The surface this binder covers is formed mainly by two helical stretches of a DUF305 domain-containing protein from an Actinomycetota bacterium. It combines a patch of valine, alanine and leucine with a border of acidic and polar side chains. The binder, a 65-residue minibinder, meets it with two helices joined by a long loop. Every structure and binding effect described here is computed, and none is measured.

Target sequence: MRGSDLGPGPSLVFIGSRVGRKTISTQTRSMNGADVMFAQMMIPHHEQAVEMSTLAETRATDVEIVALAELIKGEQQPEIDSMTAWLQAWGSSVMDHDEAMAMGHGMQGMLSDAQIAELKAASGPQFDRLYATYMIAHHEGAIEMAKQVVESTNADVAALAKSIIAGQTGEIEQLKAFLEQ

Starting binder: VLTEREREEAIARFKAALEAAFGRPGGSAGPVFPPPRRRFKGDDTRTELFREFREAVRALKRRNR

This is the structural model for those sequences.
Amino acid sequence: MRGSDLGPGPSLVFIGSRVGRKTISTQTRSMNGADVMFAQMMIPHHEQAVEMSTLAETRATDVEIVALAELIKGEQQPEIDSMTAWLQAWGSSVMDHDEAMAMGHGMQGMLSDAQIAELKAASGPQFDRLYATYMIAHHEGAIEMAKQVVESTNADVAALAKSIIAGQTGEIEQLKAFLEQ
Amino acid sequence: VLTEREREEAIARFKAALEAAFGRPGGSAGPVFPPPRRRFKGDDTRTELFREFREAVRALKRRNR
């Protein structure tokens, strides 16, 4: 059996997966526990970066920080949306911040409630330096999380992981350059 | 220190450069200034545009001291 004339069907691991069975598209995506864990942990991780960057809209004063915060928010929200859609398609739950924090591992670099409160209380130059310091650590955590799935057989997961590593490495450079002035 | 006007202009110029390089949903091709001098792709292009923005900002800060 060649598979070329078989009914529609992806190269698929799950009952109910419905892509690529000899159809035009073969975007069959297998899913495994590491991919699920990555999306479940990275969503709340990204949501905190969006929260921090939203605080910057009214608190940041240095133009480098204003521009970086806008960039980070604009990049990470679509990534949240993608991972959310993946979990829904996989039949897996989306975890909120408290659920992910209760898991304890795989969310490196997250700010504590006290650190978030510190950002909320700051403005101007103090905010700028706290934001940069905390966002560097936060990004370093995201990079370590993404490394766990950079070799995923799910092409969408692997591509996002590579994009996170490359993009957030560049953003760490800019945040460090701000702190070095 | 940048004046309020200098700050707003620097950010607007940077956003326009990003739009010219990557476009945005539903928007026109950034009408504000010419496309980037080099055609970088993906994250390398974004990083280069930010570096250019940072150097322009810091040059203005040095002038204003």
């Amino acid at each position: 059996m060649r598979g070329s004339d078989l009914g529609p069907g992806p190269s698929l691991v799950f009952i109910g997966s419905r892509v690529g069975r000899k159809t035009i598209s073969t975007q069959t995506r297998s899913m495994n526990g590491a991919d699920v864990m990555f999306a479940q942990m990275m969503i709340p991780h990204h949501e905190q970066a969006v929260e921090m960057s939203t605080l910057a809209e009214t608190r940041a004063t240095d133009v480098e920080i204003v521009a970086l915060a806008e960039l980070i928010k604009g990049e990470q929200q679509p990534e949240i949306d993608s991972m959310t859609a993946w979990l829904q398609a996989w039949g897996s739950s989306v975890m909120d911040h408290d659920e992910a924090m209760a898991m304890g591992h795989g969310m490196q670099g997250m700010l504590s409630d006290a650190q978030i409160a510190e950002l909320k209380a700051a403005s101007g130059p103090q905010f700028d330096r706290l934001y940069a310091t905390y966002m560097i650590a936060h990004h370093e955590g995201a990079i370590e999380m993404a490394k766990q799935v950079v070799e995923s057989t799910n092409a969408d997961v692997a591509a996002l992981a590579k994009s996170i590593i490359a993009g957030q490495t560049g953003e760490i450079e800019q945040l460090k350059a701000f702190l070095e002035q | 220190v940048l004046t309020e006007r200098e700050r707003e202009e620097a950010i607007a110029r940077f956003k326009a450069a990003l739009e010219a390089a990557f476009g945005r949903p539903g928007g026109s091709a950034g009408p504000v200034f010419p496309p980037p001098r080099r055609r970088f792709k993906g994250d390398d292009t974004r990083t280069e545009l930010f570096r250019e923005f940072r150097e322009a900002v810091r040059a203005l800060k040095r002038r204003n001291r």

All mutations are in the binder. Each candidate is made from, and compared with, the incumbent, meaning the best design so far.

Could Lys61Arg boost the binder's affinity for the target? No, it is predicted to reduce binding. Lys61, in the second helix, forms a salt bridge with the target's Asp62. Arginine keeps it and also reaches the target's Glu64 and Gln181, while binder Arg54 gains a bridge to Glu64. However, binder Arg58 loses its own bridge to Glu64 and its hydrogen bond to the backbone of target Ala177. The arginines may be competing for one acidic spot. Lys61 stays.

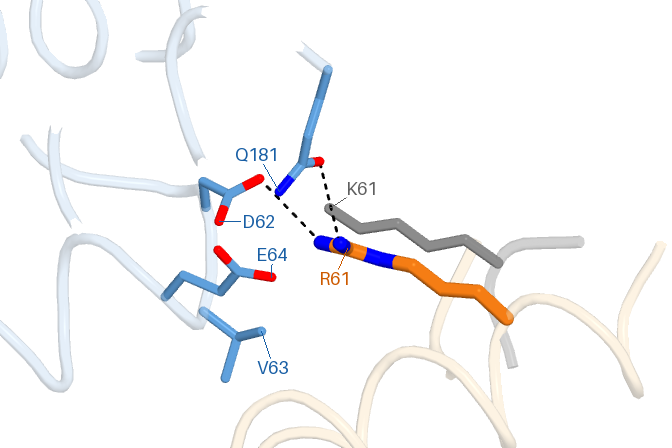
Lys61Arg near target Asp62, Glu64 and Gln181, with the old side chain in gray, the new one in orange and target residues in blue. These views use one predicted model apiece and draw its polar contacts as dashes; the text follows the consensus of the predictions, so the two can differ.

What happens to binding if we go with Arg7Lys? It is predicted to improve. In the first helix, either residue hydrogen-bonds to the backbone of target Thr61 and rests against Val63. The only contact change is that binder Phe14 leaves target Leu71, which does not explain the gain. This candidate becomes the incumbent.

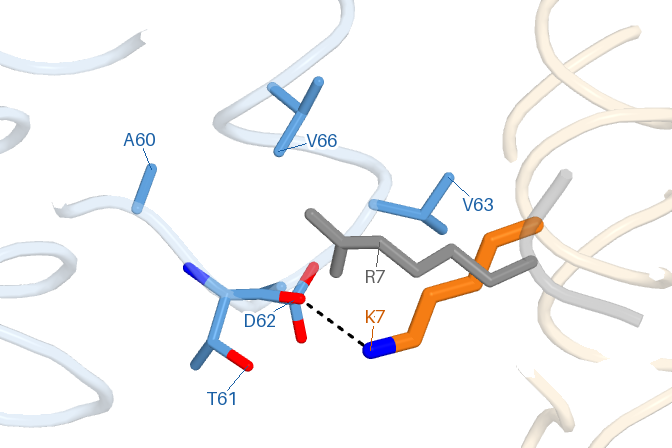
Arg7Lys beside target Thr61, Asp62, Val63 and Val66.

What does Arg39Glu do to the strength of the complex? It weakens the modelled complex. Neither residue at this loop position holds a steady contact with the target, yet the binder shifts. Its Arg51 loses a salt bridge to target Glu173, and its Ile11 and Phe50 come away from Val66 and Glu64, respectively. Reversing a charge near an acidic surface could act at a distance, or could alter the loop. Arg39 is retained.

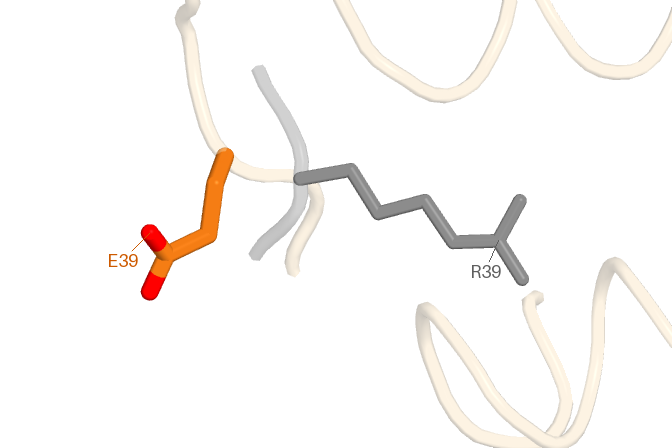
Arg39Glu, with the old binder laid onto the new pose and no target residue close enough to draw.

Could Gly27Arg tighten the binder's hold? No, predicted binding stays about level. This loop position makes no lasting contact with the target as glycine or as arginine, so the added charge has no evident partner. The incumbent is unchanged.

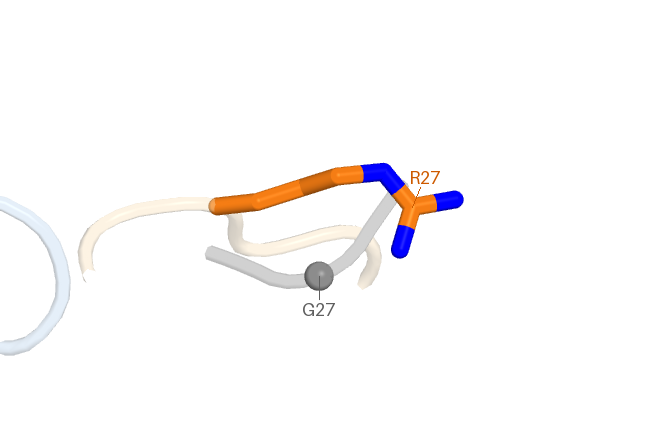
Gly27Arg, with the old binder overlaid on the new pose and no target residue near enough to show.

What happens to binding with Lys15Arg? The prediction is that it improves. Both side chains reach from the first helix to form a salt bridge with target Glu70. Arginine's flat guanidinium group can engage both oxygens of a carboxylate, which may suit this site, although the contacts themselves show no difference. Arg15 is carried forward.

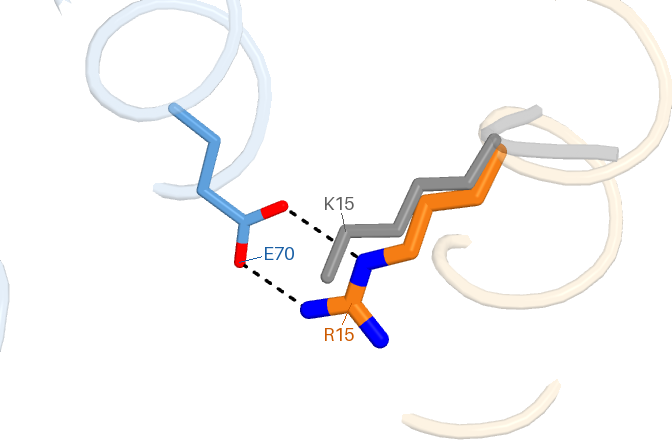
Lys15Arg beside target Glu70.

What does Arg54Ala do to the strength of the complex? It is predicted to weaken it greatly. Arg54, in the second helix, lies against target Glu64 and Ala177 and hydrogen-bonds to Gln174. Alanine only grazes Glu64 and Gln174. The binder shifts, and its Arg58 loses the bond to the Ala177 backbone. New packing by binder Ile11, Phe50 and Val57 apparently cannot replace a long side chain that both fills space and donates a hydrogen bond. Arg54 stays.

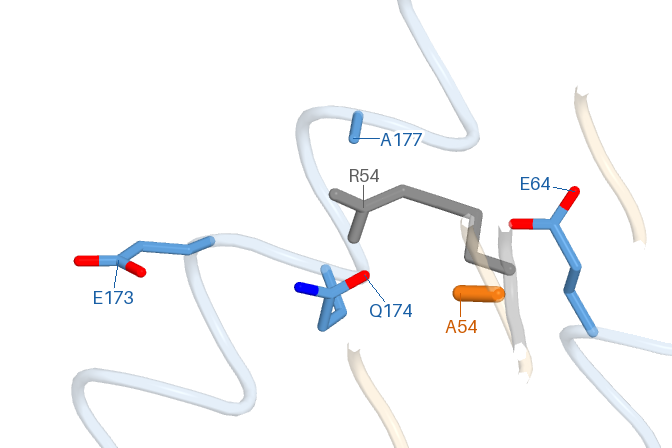
Arg54Ala among target Glu64, Glu173, Gln174 and Ala177.

Could Ile11Leu together with Gly27Arg boost affinity? Yes, the pair is predicted to boost binding. In the first helix, Ile11 sits against target Val63 and Val66, and leucine, branching farther from the backbone, also reaches Ala67. Binder Leu18 now meets target Leu71, and binder Phe53 meets Glu64. Arg27 still finds no steady partner and made little difference alone, so a better hydrophobic fit from Leu11 is the likelier cause. Both mutations enter the incumbent.

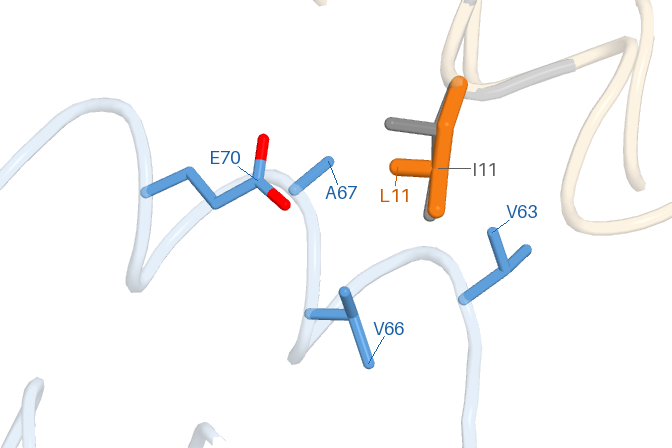
Ile11Leu against target Val63, Val66, Ala67 and Glu70.

What happens to binding if we choose Phe40Gln? Very little, as computed binding is roughly unchanged. Phe40, in the loop, has no stable target contact, whereas glutamine leans on target Lys162. As the binder shifts, its Asp43 hydrogen-bonds to target Ser163 and settles against Ala166 and Gly167, but its Phe53 leaves Glu64. Gains and losses may cancel, and the mutation is not kept.

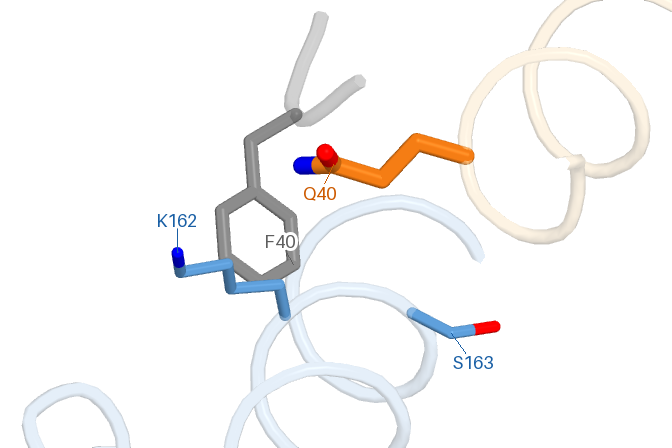
Phe40Gln near target Lys162 and Ser163, with the old binder laid onto the new pose.

What do Asp44Glu and Arg54Ala together do to the complex? They weaken it sharply in the prediction. Asp44, in the loop, just brushes target Ala166 and Gly167, and glutamate makes no steady contact. Ala54 again gives up the packing and the hydrogen bond to target Gln174. The binder moves, and its Arg58 loses hold of target Ala177 and Gln181. Arg54Ala alone was similarly costly, so it probably accounts for much of the drop, leaving the effect of Glu44 unclear. Neither is adopted.

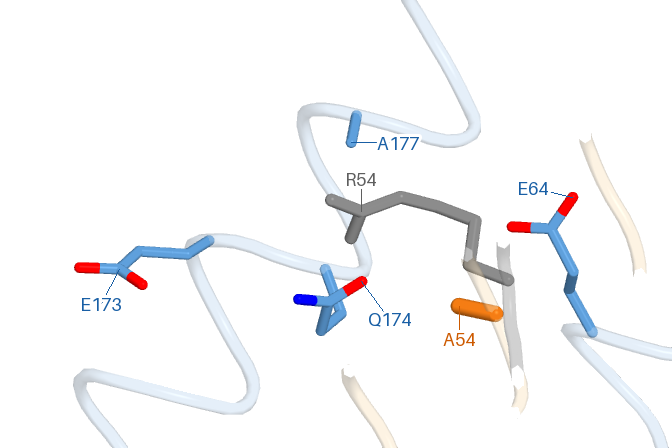
Arg54Ala with target Glu64, Glu173, Gln174 and Ala177.

Could Phe53Tyr with Lys61Tyr raise affinity? No, predicted binding falls steeply, and no reliable bound arrangement emerges. In the incumbent's second helix, Phe53 covers target Val63, Glu64 and Ala67, while Lys61 pairs with Asp62. One mutation adds a hydroxyl at a largely nonpolar site, and the other removes a positive charge. Either could be responsible, and both are dropped.

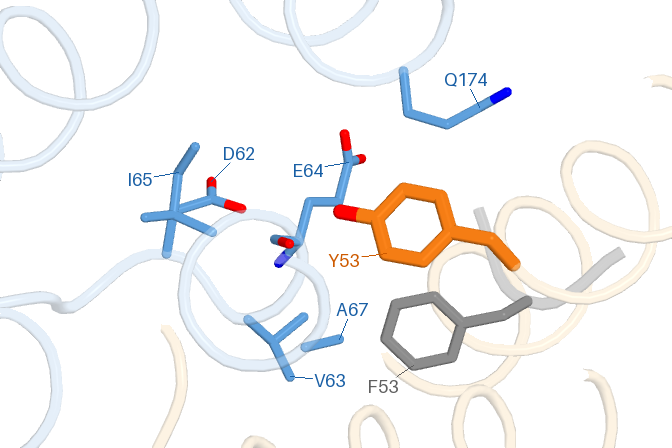
Phe53Tyr near target Val63, Glu64 and Ala67, with the variant laid onto the earlier design's pose.

What happens to binding with Arg51Gln? It is expected to get weaker. Arg51, in the second helix, forms a salt bridge with target Glu173. The shorter, neutral glutamine merely skims Gln174, and binder Thr47 loses contact with target Gly170. Binder Arg46 gains packing on target Leu71, but this seems not to make up for the lost charge pair. The incumbent stands.

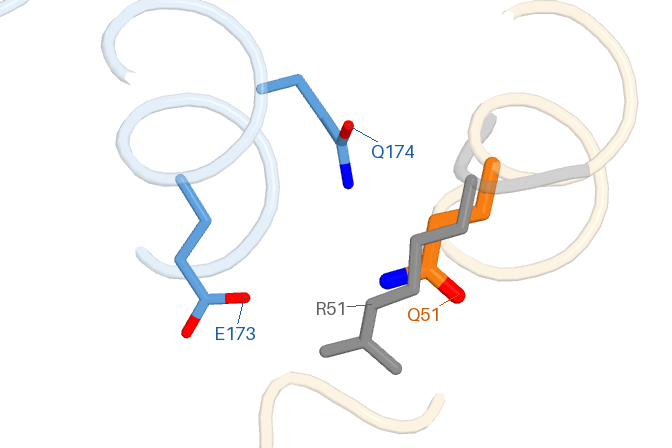
Arg51Gln beside target Glu173 and Gln174.

What do Lys7Arg and Arg15Lys do to the strength of the complex? Together they weaken the modelled complex. They restore the starting residues, with position 7 still contacting target Thr61 and Val63 and position 15 still bridging to Glu70. The contacts offer no explanation, but the result agrees with the earlier separate gains. Lys7 and Arg15 remain.

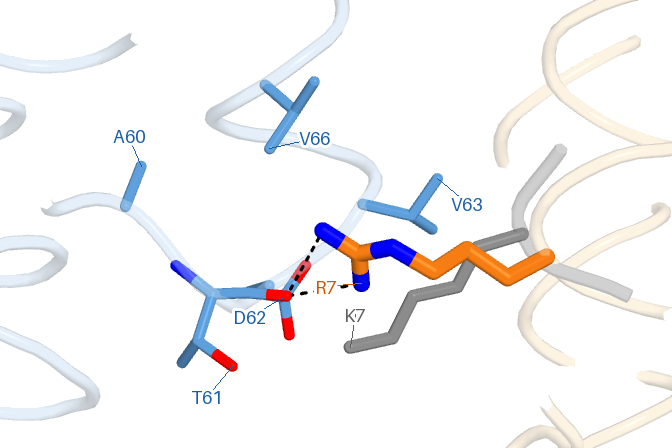
Lys7Arg beside target Thr61, Asp62, Val63 and Val66.

Could Arg51Leu boost affinity? No, it is predicted to reduce binding greatly. Like glutamine, leucine forfeits the bridge to target Glu173 and scarcely reaches Gln174. This time the binder also shifts, pulling its Leu18, Thr47 and Arg54 away from target Leu71, Gly170 and Ala177, respectively. Both replacements suggest that charge matters here, and a nonpolar group may suit these polar surroundings even less than a neutral amide. Arg51 is kept.

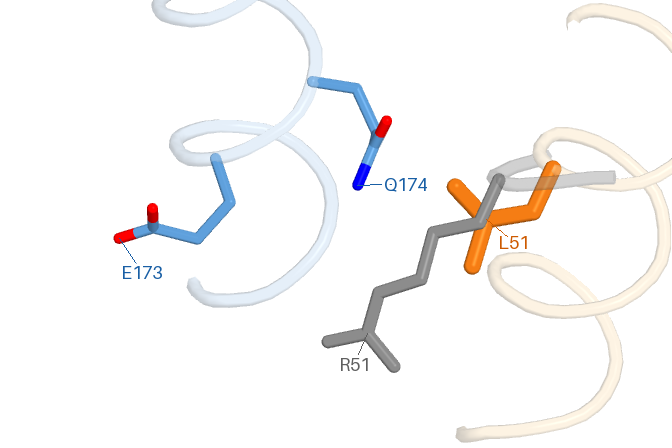
Arg51Leu near target Glu173 and Gln174.

What happens to binding if we combine Phe50Ile and Val57Leu? Predicted binding gets much weaker, with no dependable placement of the binder. In the incumbent's second helix, Phe50 nestles among target Glu64, Ala67, Leu68 and Gln174, and Val57 touches Val63. Isoleucine may underfill the ring's space, or leucine may crowd Val63, but their effects cannot be separated. The incumbent holds.

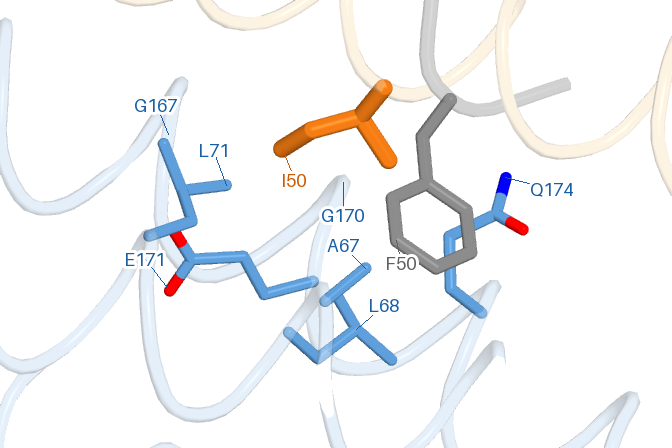
Phe50Ile among target residues including Ala67, Leu68, Leu71 and Gln174.

What do Val32Leu and Arg54Tyr do to the complex? They are predicted to weaken it severely, leaving its arrangement uncertain. Val32, in the loop, only grazes target Pro78, whereas Arg54 has close contacts with Glu64, Gln174 and Ala177. Tyrosine offers bulk without arginine's charge or flexibility. The alanine result makes position 54 the stronger suspect, though Leu32 is not tested alone. Neither mutation is kept.

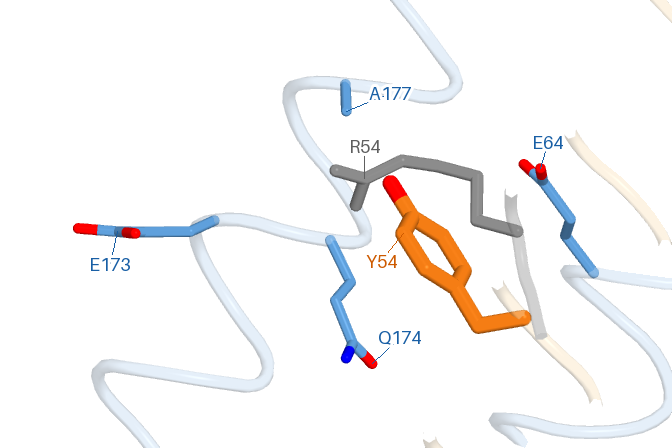
Arg54Tyr among target Glu64, Glu173, Gln174 and Ala177.

The best design overall carries Arg7Lys, Ile11Leu, Lys15Arg and Gly27Arg. It is predicted to bind far better than the start, with a confidently modelled interface.

Final binder: VLTEREKEEALARFRAALEAAFGRPGRSAGPVFPPPRRRFKGDDTRTELFREFREAVRALKRRNR

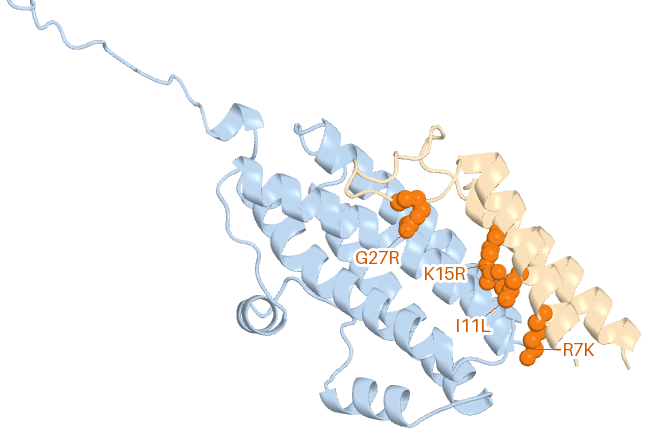
The whole final complex, with the target in pale blue, the binder in pale orange and side chains that differ from the start as orange spheres.

For this target, the predictions favor close hydrophobic packing bordered by positive charges. Binder Leu11, Phe14, Leu18, Phe50, Phe53 and Val57 cover the patch formed by target Val63, Val66, Ala67, Leu68 and Leu71. Leucine appears preferable to isoleucine at 11, and Phe50, Phe53 and Val57 are safest left alone, though they are changed only in paired mutations.

Around that patch, the predictions favor binder Arg54 at target Glu64, Gln174 and Ala177, Arg51 at Glu173, Arg15 at Glu70, Lys7 at the Thr61 backbone and Lys61 at Asp62. Binder Arg46 and Arg58 add salt bridges to target Glu75 and Glu64, but are never varied. Lysine and arginine are not interchangeable, and extra contacts at one position can cost a neighbor its own. Some loop mutations are tolerated, but the predictions argue against making position 39 acidic, removing the charge at 51 or cutting back the side chain at 54.